# Reading a nanobody interface with a DUF2237 protein

The target, a DUF2237 domain-containing protein: MGQGQNVLGQDLEVCCCAPMTGWYRNGFCQTDVQDRGSHTVCAEMTEEFLLFSRDRGNDLMTPRPEFNFPGLKAGDRWCLCASRWQEAFEAGMAPPVVLQSTEKSALRYVSLADLQAHALPV

The starting nanobody: EVQLVESGGGLVQPGGSLRLSCAASGFTFEHYSMSWVRQAPGKGLEWVATIDHFTKQHDYVDSVKGRFTISRDNAKKSLYLQMNSLRAEDTAVYYCAAIWYQVAGNNLYFDYRGQGTLVTVSS

Structure prediction before any mutation:
Amino acid sequence: MGQGQNVLGQDLEVCCCAPMTGWYRNGFCQTDVQDRGSHTVCAEMTEEFLLFSRDRGNDLMTPRPEFNFPGLKAGDRWCLCASRWQEAFEAGMAPPVVLQSTEKSALRYVSLADLQAHALPV
Amino acid sequence: EVQLVESGGGLVQPGGSLRLSCAASGFTFEHYSMSWVRQAPGKGLEWVATIDHFTKQHDYVDSVKGRFTISRDNAKKSLYLQMNSLRAEDTAVYYCAAIWYQVAGNNLYFDYRGQGTLVTVSS
Repeated sequence: MGQGQNVLGQDLEVCCCAPMTGWYRNGFCQTDVQDRGSHTVCAEMTEEFLLFSRDRGNDLMTPRPEFNFPGLKAGDRWCLCASRWQEAFEAGMAPPVVLQSTEKSALRYVSLADLQAHALPV
Repeated sequence: EVQLVESGGGLVQPGGSLRLSCAASGFTFEHYSMSWVRQAPGKGLEWVATIDHFTKQHDYVDSVKGRFTISRDNAKKSLYLQMNSLRAEDTAVYYCAAIWYQVAGNNLYFDYRGQGTLVTVSS
């Protein structure tokens, strides 16, 4: 209801609550003007992406309890920074995404066609 | 050892221009989104502008939109801020900052920050 719209123009759906993801740590890839990282792409982690991301300075595997960040493993879903998803996409390493849970402002950074090509089946 | 060294500050009259530079070393510059933050006398830190590490997309605080331009040169490991139409309210120490946004949720979180360069805008 108040969670916004996804990239399909529909109501934004929950990304994941275990781990509890999102800019607000409420399970949704919601954003606002303070979200400089654009935590809007709901992605399912693969081992390949996690290692790629670490090598590009974005370590997602180490917990950071001070930020309520639990550390991620393959199979976890997380609201990724849109530019990090785009970076992985251009390197052939993009993880699959959940379109219904990807917030529409992700389209500032990534194209809908590219997201659709990596969409998980519903 | 990580270093961020700001330069280009000084005294300037209202309406004037300055260009700030930041030289980075000791880390992989191109992996980080880079920001300028500032601290006015007696005030807290204020985020000013960010340039994304990959897409090069820029964002600015509303009070500087249309007047300030952030840019970077990854080959030179350098960050820049062109400041035009300066106002007295822009008086502050300006800091270059490297930010890893993925795990943090606020604009003032940064992994590395420089020592700052003073900009004074005064008649």

The binder's CDR1 sits by target Arg56, CDR2 lies along the target helix bearing Ser83 and Glu90, and CDR3 reaches among target His39, Asn58, Phe67 and Cys81. Numbering is sequential along each chain, not an antibody scheme.

All structures here, and all verdicts on whether binding rises, falls or holds, are computed rather than measured. Each step swaps binder residues in the template, the best design so far, and only improvements carry forward.

## CDR3 and the target's strands and loops

What follows from Gln102→Asn with Tyr109→Phe? Gln102 hydrogen-bonds to the backbone of target Cys79 and Cys81, while binder Tyr109 bonds to target Arg64 and touches Phe67. Predicted binding is reduced, with no reliable pose. The shorter Asn may not reach the strand, though the lost Tyr hydroxyl could also matter.

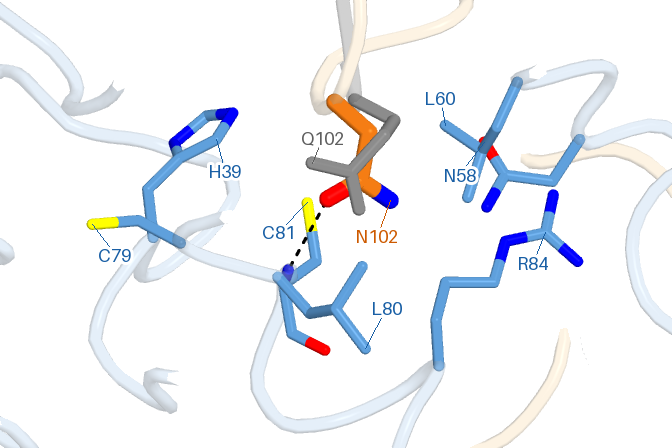
Gln102→Asn, with the old side chain gray, the new one orange and target residues, including His39, Cys79 and Cys81, blue. The close-ups each come from a single predicted structure, whose polar contacts are dashed; the text follows the consensus of the predictions, so the two can differ.

How about Trp100→Tyr with Gly105→Met? Trp100 bonds to target Asn58 and rests against target Asp59; Gly105 grazes target Trp23. Predicted binding is essentially unchanged. Tyr100 keeps the hydrogen bond, which may explain the tolerance, and Met105 reaches target Arg25 and Phe67 without evident benefit.

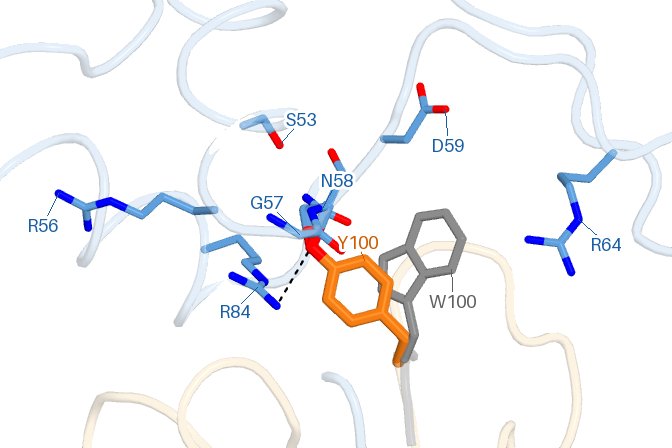
Trp100→Tyr beside target Gly57, Asn58 and Asp59.

What do Tyr101→Val and Ala104→Arg do? Tyr101 lies against target Arg36 and Gly37, its backbone bonded to His39; Ala104 brushes target Trp23, His39 and Phe67. The predicted effect is negative. No trustworthy complex emerges, so crowding by the long Arg is only a guess.

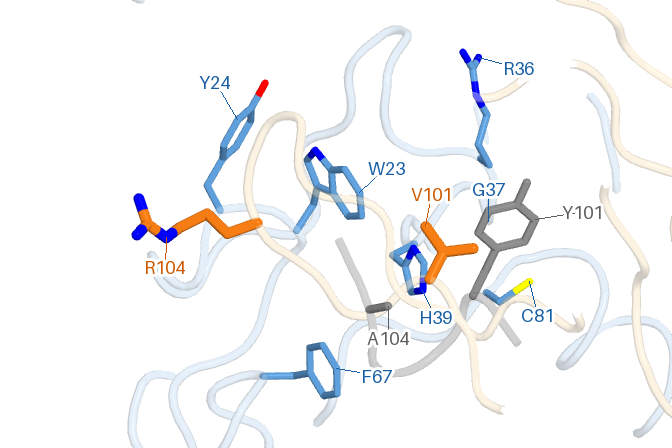
Tyr101→Val and Ala104→Arg among target Trp23, Arg36, His39 and Phe67.

And Gln102→Tyr with Asn107→Ser? Gln102 nestles against target Leu60, Leu80 and Cys81, and Asn107 bonds to target Gln34. Predicted affinity is lower, and the placement is uncertain. A ring probably cannot reproduce the amide's bonds to the strand, and Ser may fall short of its partner.

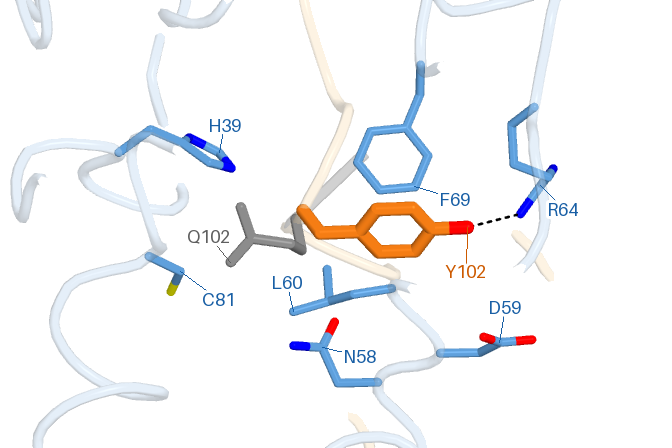
Gln102→Tyr near target His39, Leu60 and Cys81.

## CDR1, CDR2 and the target's helices

What happens with His31→Gln and Asp59→Trp? His31 leans on target Arg56 and Gly57, while binder Asp59 only skims target Arg36. Predicted binding is sharply reduced, leaving no dependable pose. Either losing the His ring or adding a bulky indole could be responsible.

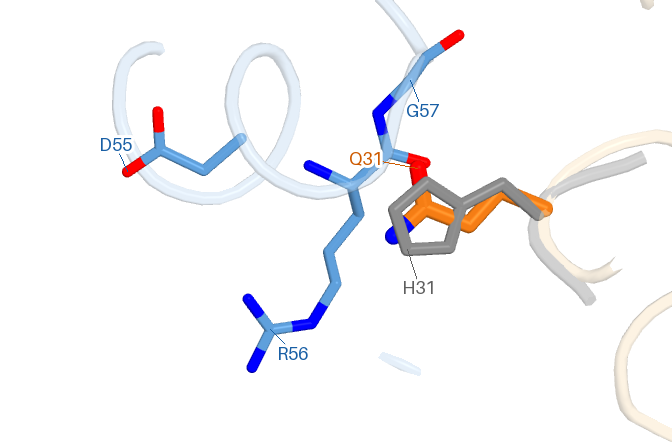
His31→Gln beside target Asp55, Arg56 and Gly57.

Do Asp59→Asn and Asn106→Gly matter, when the old residues hardly meet target Arg36 and Trp23, respectively? The pair is predicted to weaken binding. There are no credible contacts to explain it, though lost charge or a floppier loop might contribute.

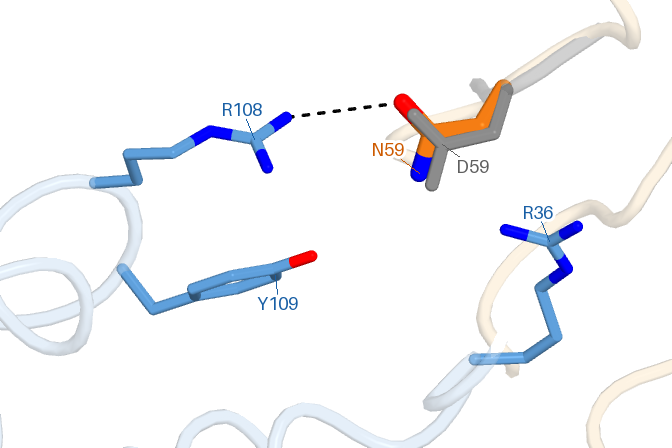
Binder Asp59→Asn near target Arg36, Arg108 and Tyr109.

What about Gln57→Ile alone, where Gln rests against target Tyr109? The predicted effect is positive, and Ile57 joins the template. It touches both target Arg108 and Tyr109, suggesting that a branched hydrocarbon suits the surface formed by an Arg stem and an aromatic ring.

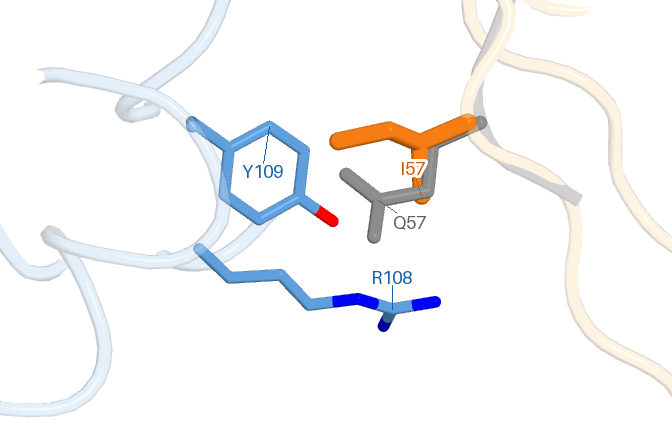
Gln57→Ile beside target Arg108 and Tyr109.

How do Ile57→Val and Tyr101→Trp fare? Ile57 has the contacts just described, and Tyr101 covers target Arg36 and Gly37. Predicted affinity is much lower, with no convincing placement. Val may give up useful packing, or Trp may be too large for its space.

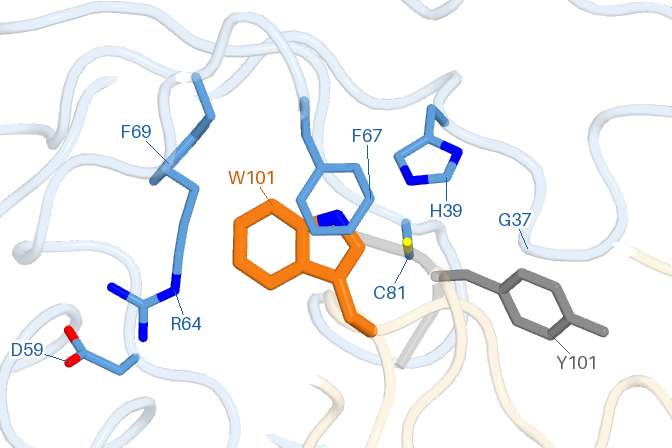
Tyr101→Trp among target Gly37, His39 and Phe67.

What comes of Phe54→Lys with His58→Tyr? Phe54 lies across target Gln86, Glu87 and Glu90; His58 just reaches target Arg108. The predicted effect is strongly negative, and the pose is unresolved. Despite its acidic residues, this helix may prefer a flat ring to a flexible cation, although Tyr58 could also be at fault.

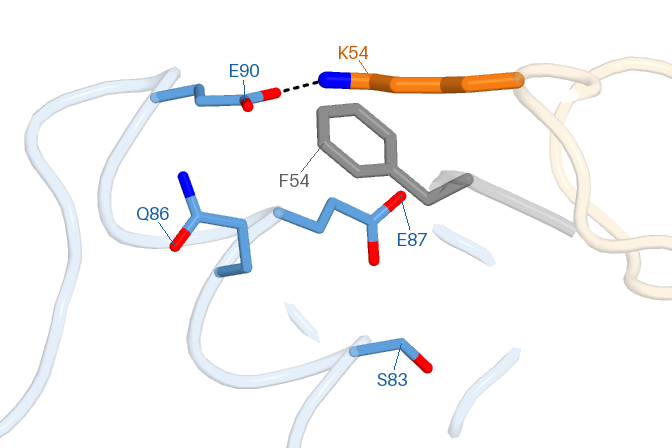
Phe54→Lys beside target Gln86, Glu87 and Glu90.

## Aromatic positions in CDR2 and CDR3

What if Tyr101→Asp accompanies Gly105→Tyr? Tyr101 contacts target Arg36, Gly37 and His39, and Gly105 scarcely meets target Trp23. Predicted binding is about the same. Asp101 keeps the backbone bond to target His39 and forms a salt bridge with Arg84, while Tyr105 engages target Trp23 and Tyr24. Binder Trp100, however, leaves target Asn58 for Phe67 and Phe69, so gains and losses may cancel.

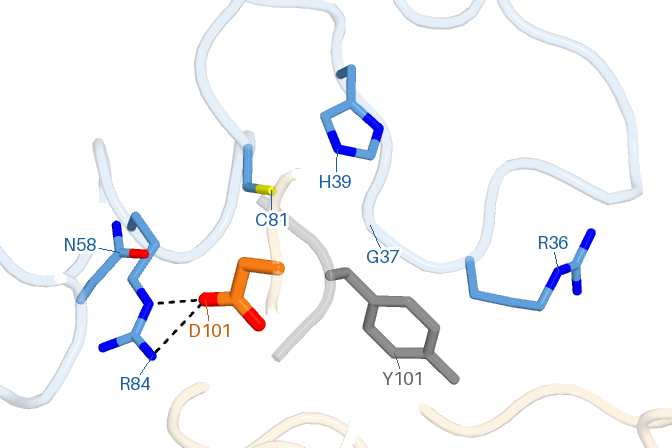
Tyr101→Asp among target Arg36, His39, Cys81 and Arg84.

Where do Phe54→Leu and Tyr109→Trp lead? Phe54 covers the target helix around Glu87, and binder Tyr109 touches target Phe67. Together they are predicted to weaken binding greatly. Without a reliable structure, we can only infer that shape matters at one or both sites, beyond being hydrophobic.

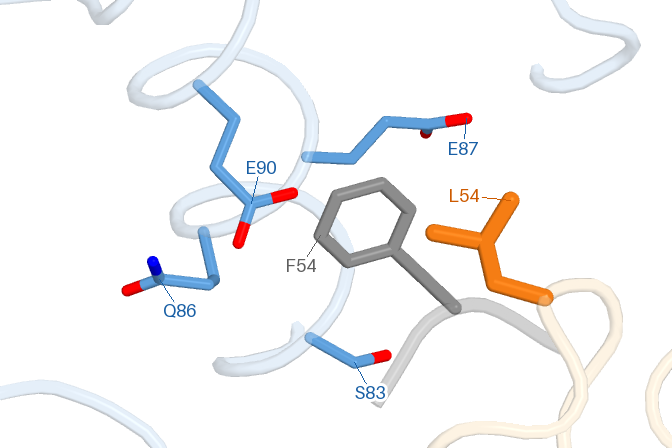
Phe54→Leu beside target Gln86, Glu87 and Glu90.

What of Trp100→Asn with Gly105→Arg? Trp100 contacts target Asn58, Asp59 and Arg64, while Gly105 still grazes target Trp23. Predicted binding is greatly improved, and both swaps enter the template. Asn100 bonds to target Asn58 and the backbone of Gly57; Arg105 lies against target Phe67 and Arg25, despite the like charge. A compact amide plausibly suits this polar loop, but neither swap is tested alone.

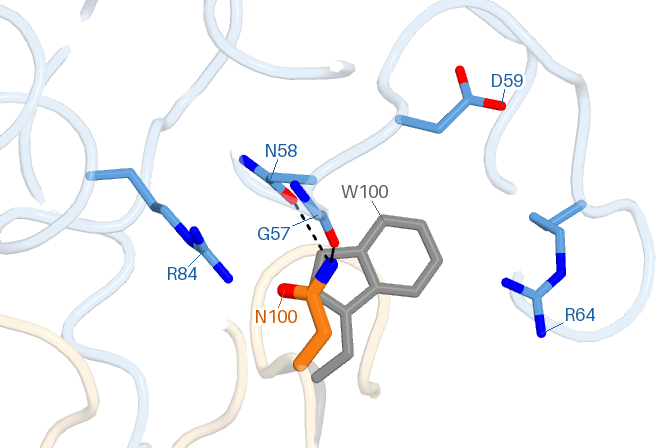
Trp100→Asn near target Gly57, Asn58 and Arg84.

## Around target Arg84

What results from His53→Gln with Gln102→Met? His53 hydrogen-bonds to target Arg84 and Glu87, and Gln102 to the target's strand backbone. Predicted affinity is far lower. Both sets of bonds vanish, the pose shifts, and binder Asp52 loses its bond to target Ser83. These polar links probably hold the loops in register, and a new salt bridge from binder Lys56 to target Glu90 does not compensate.

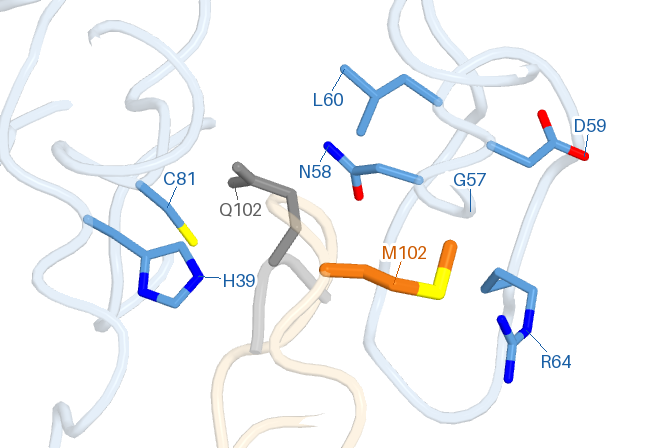
Gln102→Met among target His39, Asn58 and Cys81.

How does His31→Tyr work alongside Tyr109→Met? His31 touches target Arg56 and Gly57, its backbone bonded to Arg84, and binder Tyr109 meets target Phe67. The predicted effect is large and negative. Yet those contacts persist, and Tyr31 adds a bond to the backbone of target Asp55. The contacts do not explain this result.

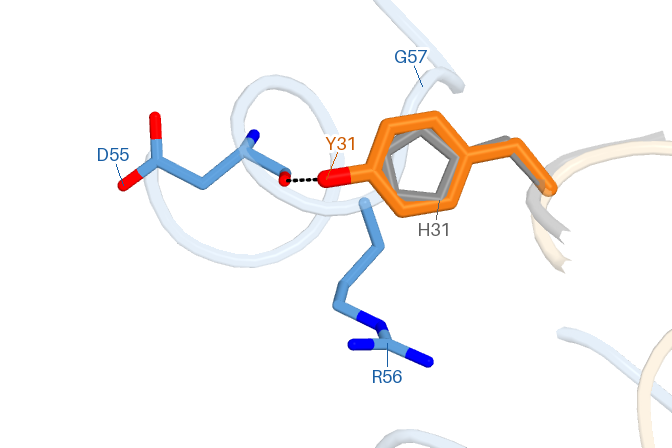
His31→Tyr beside target Asp55, Arg56 and Gly57.

## The target's Phe67 and Gln34 loops

What should we expect from Tyr101→His and Val103→Phe? Tyr101 sits on target Arg36 and Gly37, and Val103 on target Phe67 and Phe69. Predicted binding holds roughly steady. His101 preserves the old contacts, and Phe103 also reaches target Leu60 and Arg64. Binder Arg105 loses touch with target Phe67, perhaps offsetting that gain.

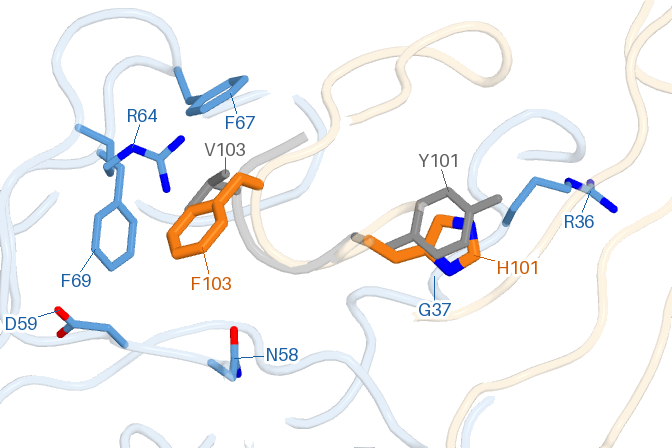
Val103→Phe and Tyr101→His near target Arg36, Arg64, Phe67 and Phe69.

And Arg105→Asp with Tyr109→Met? Both old residues touch target Phe67, and Arg105 also adjoins the positive target Arg25. Predicted binding is severely reduced. Asp105 forms no salt bridge and makes only glancing contacts, while Met109 still meets target Phe67. Lost packing may matter, but Met109 also appears in an earlier large loss.

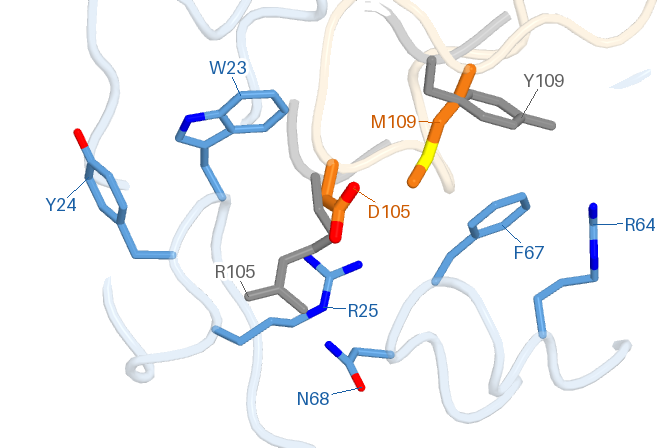
Binder Arg105→Asp and Tyr109→Met near target Arg25, Arg64 and Phe67.

What do Val103→Ile and Arg105→Pro bring? Val103 contacts target Phe67 and Phe69, and Arg105 target Arg25 and Phe67. Predicted affinity is higher, so the template takes both. Ile103 meets both rings, and Pro105 keeps contact with target Phe67 without placing a like charge by Arg25. Binder Asn100 now bonds to target Arg84 instead of Gly57. Fuller packing, less repulsion or a stiffer loop could each help.

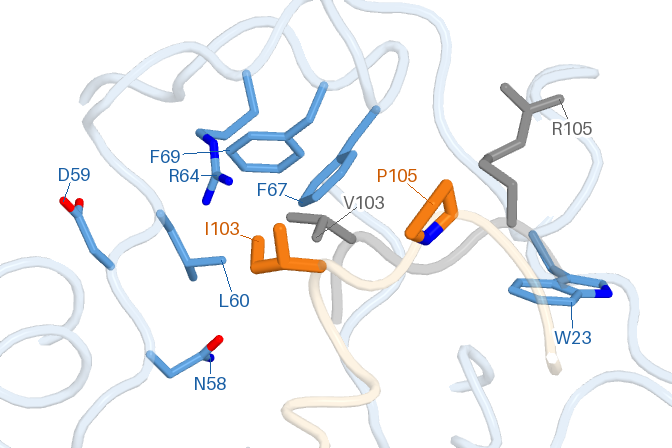
Val103→Ile and Arg105→Pro near target Trp23, Phe67 and Phe69.

How do Thr55→Trp and Asn107→Gln turn out? Thr55 sits among target Ser83, Gln86 and Tyr109; Asn107 bonds to the side chain and backbone of target Gln34. This step is predicted to weaken binding substantially. Trp55 finds no lasting contact, Gln107 touches its partner without bonding, and binder Ile57 and His58 let go of target Arg108. Both replacements may simply be too large.

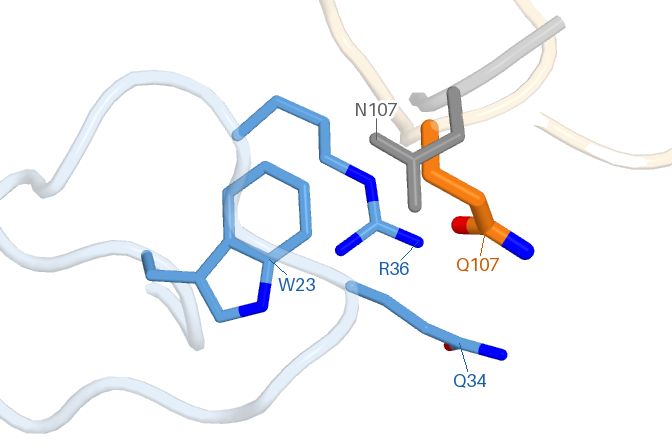
Asn107→Gln near target Trp23, Gln34 and Arg36.

## The whole interface

The best design carries Gln57→Ile, Trp100→Asn, Val103→Ile and Gly105→Pro, and its predicted affinity is much higher than that of the starting nanobody.

Its sequence: EVQLVESGGGLVQPGGSLRLSCAASGFTFEHYSMSWVRQAPGKGLEWVATIDHFTKIHDYVDSVKGRFTISRDNAKKSLYLQMNSLRAEDTAVYYCAAINYQIAPNNLYFDYRGQGTLVTVSS

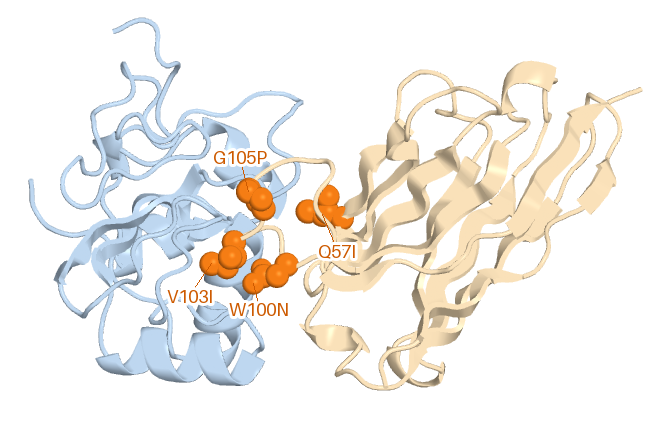
The final complex, with the target pale blue, the binder pale orange and side chains that differ from the start as orange spheres.

What does this target want from a binder? In CDR3, the predictions favor well-placed amides: Gln102 at the backbone of target Cys79 and Cys81, Asn100 at target Asn58 and Arg84, and Asn107 at target Gln34. Around target Phe67 they favor nonpolar Ile103 and Pro105, with binder Tyr109 retained. Binder position 101 appears more permissive, since His and Asp both keep its backbone bond.

Along the helices, the predictions favor keeping binder His31, the hydrogen bonds of Asp52 and His53, the ring of Phe54 and a small Thr55. Hydrophobic Ile57 is the one swap whose predicted benefit is isolated.

The warnings all come from paired swaps, so they are tentative. The predictions argue against replacing binder Gln102, Phe54, His31, Asp59 or Tyr109, and against putting Trp at binder position 55 or 101.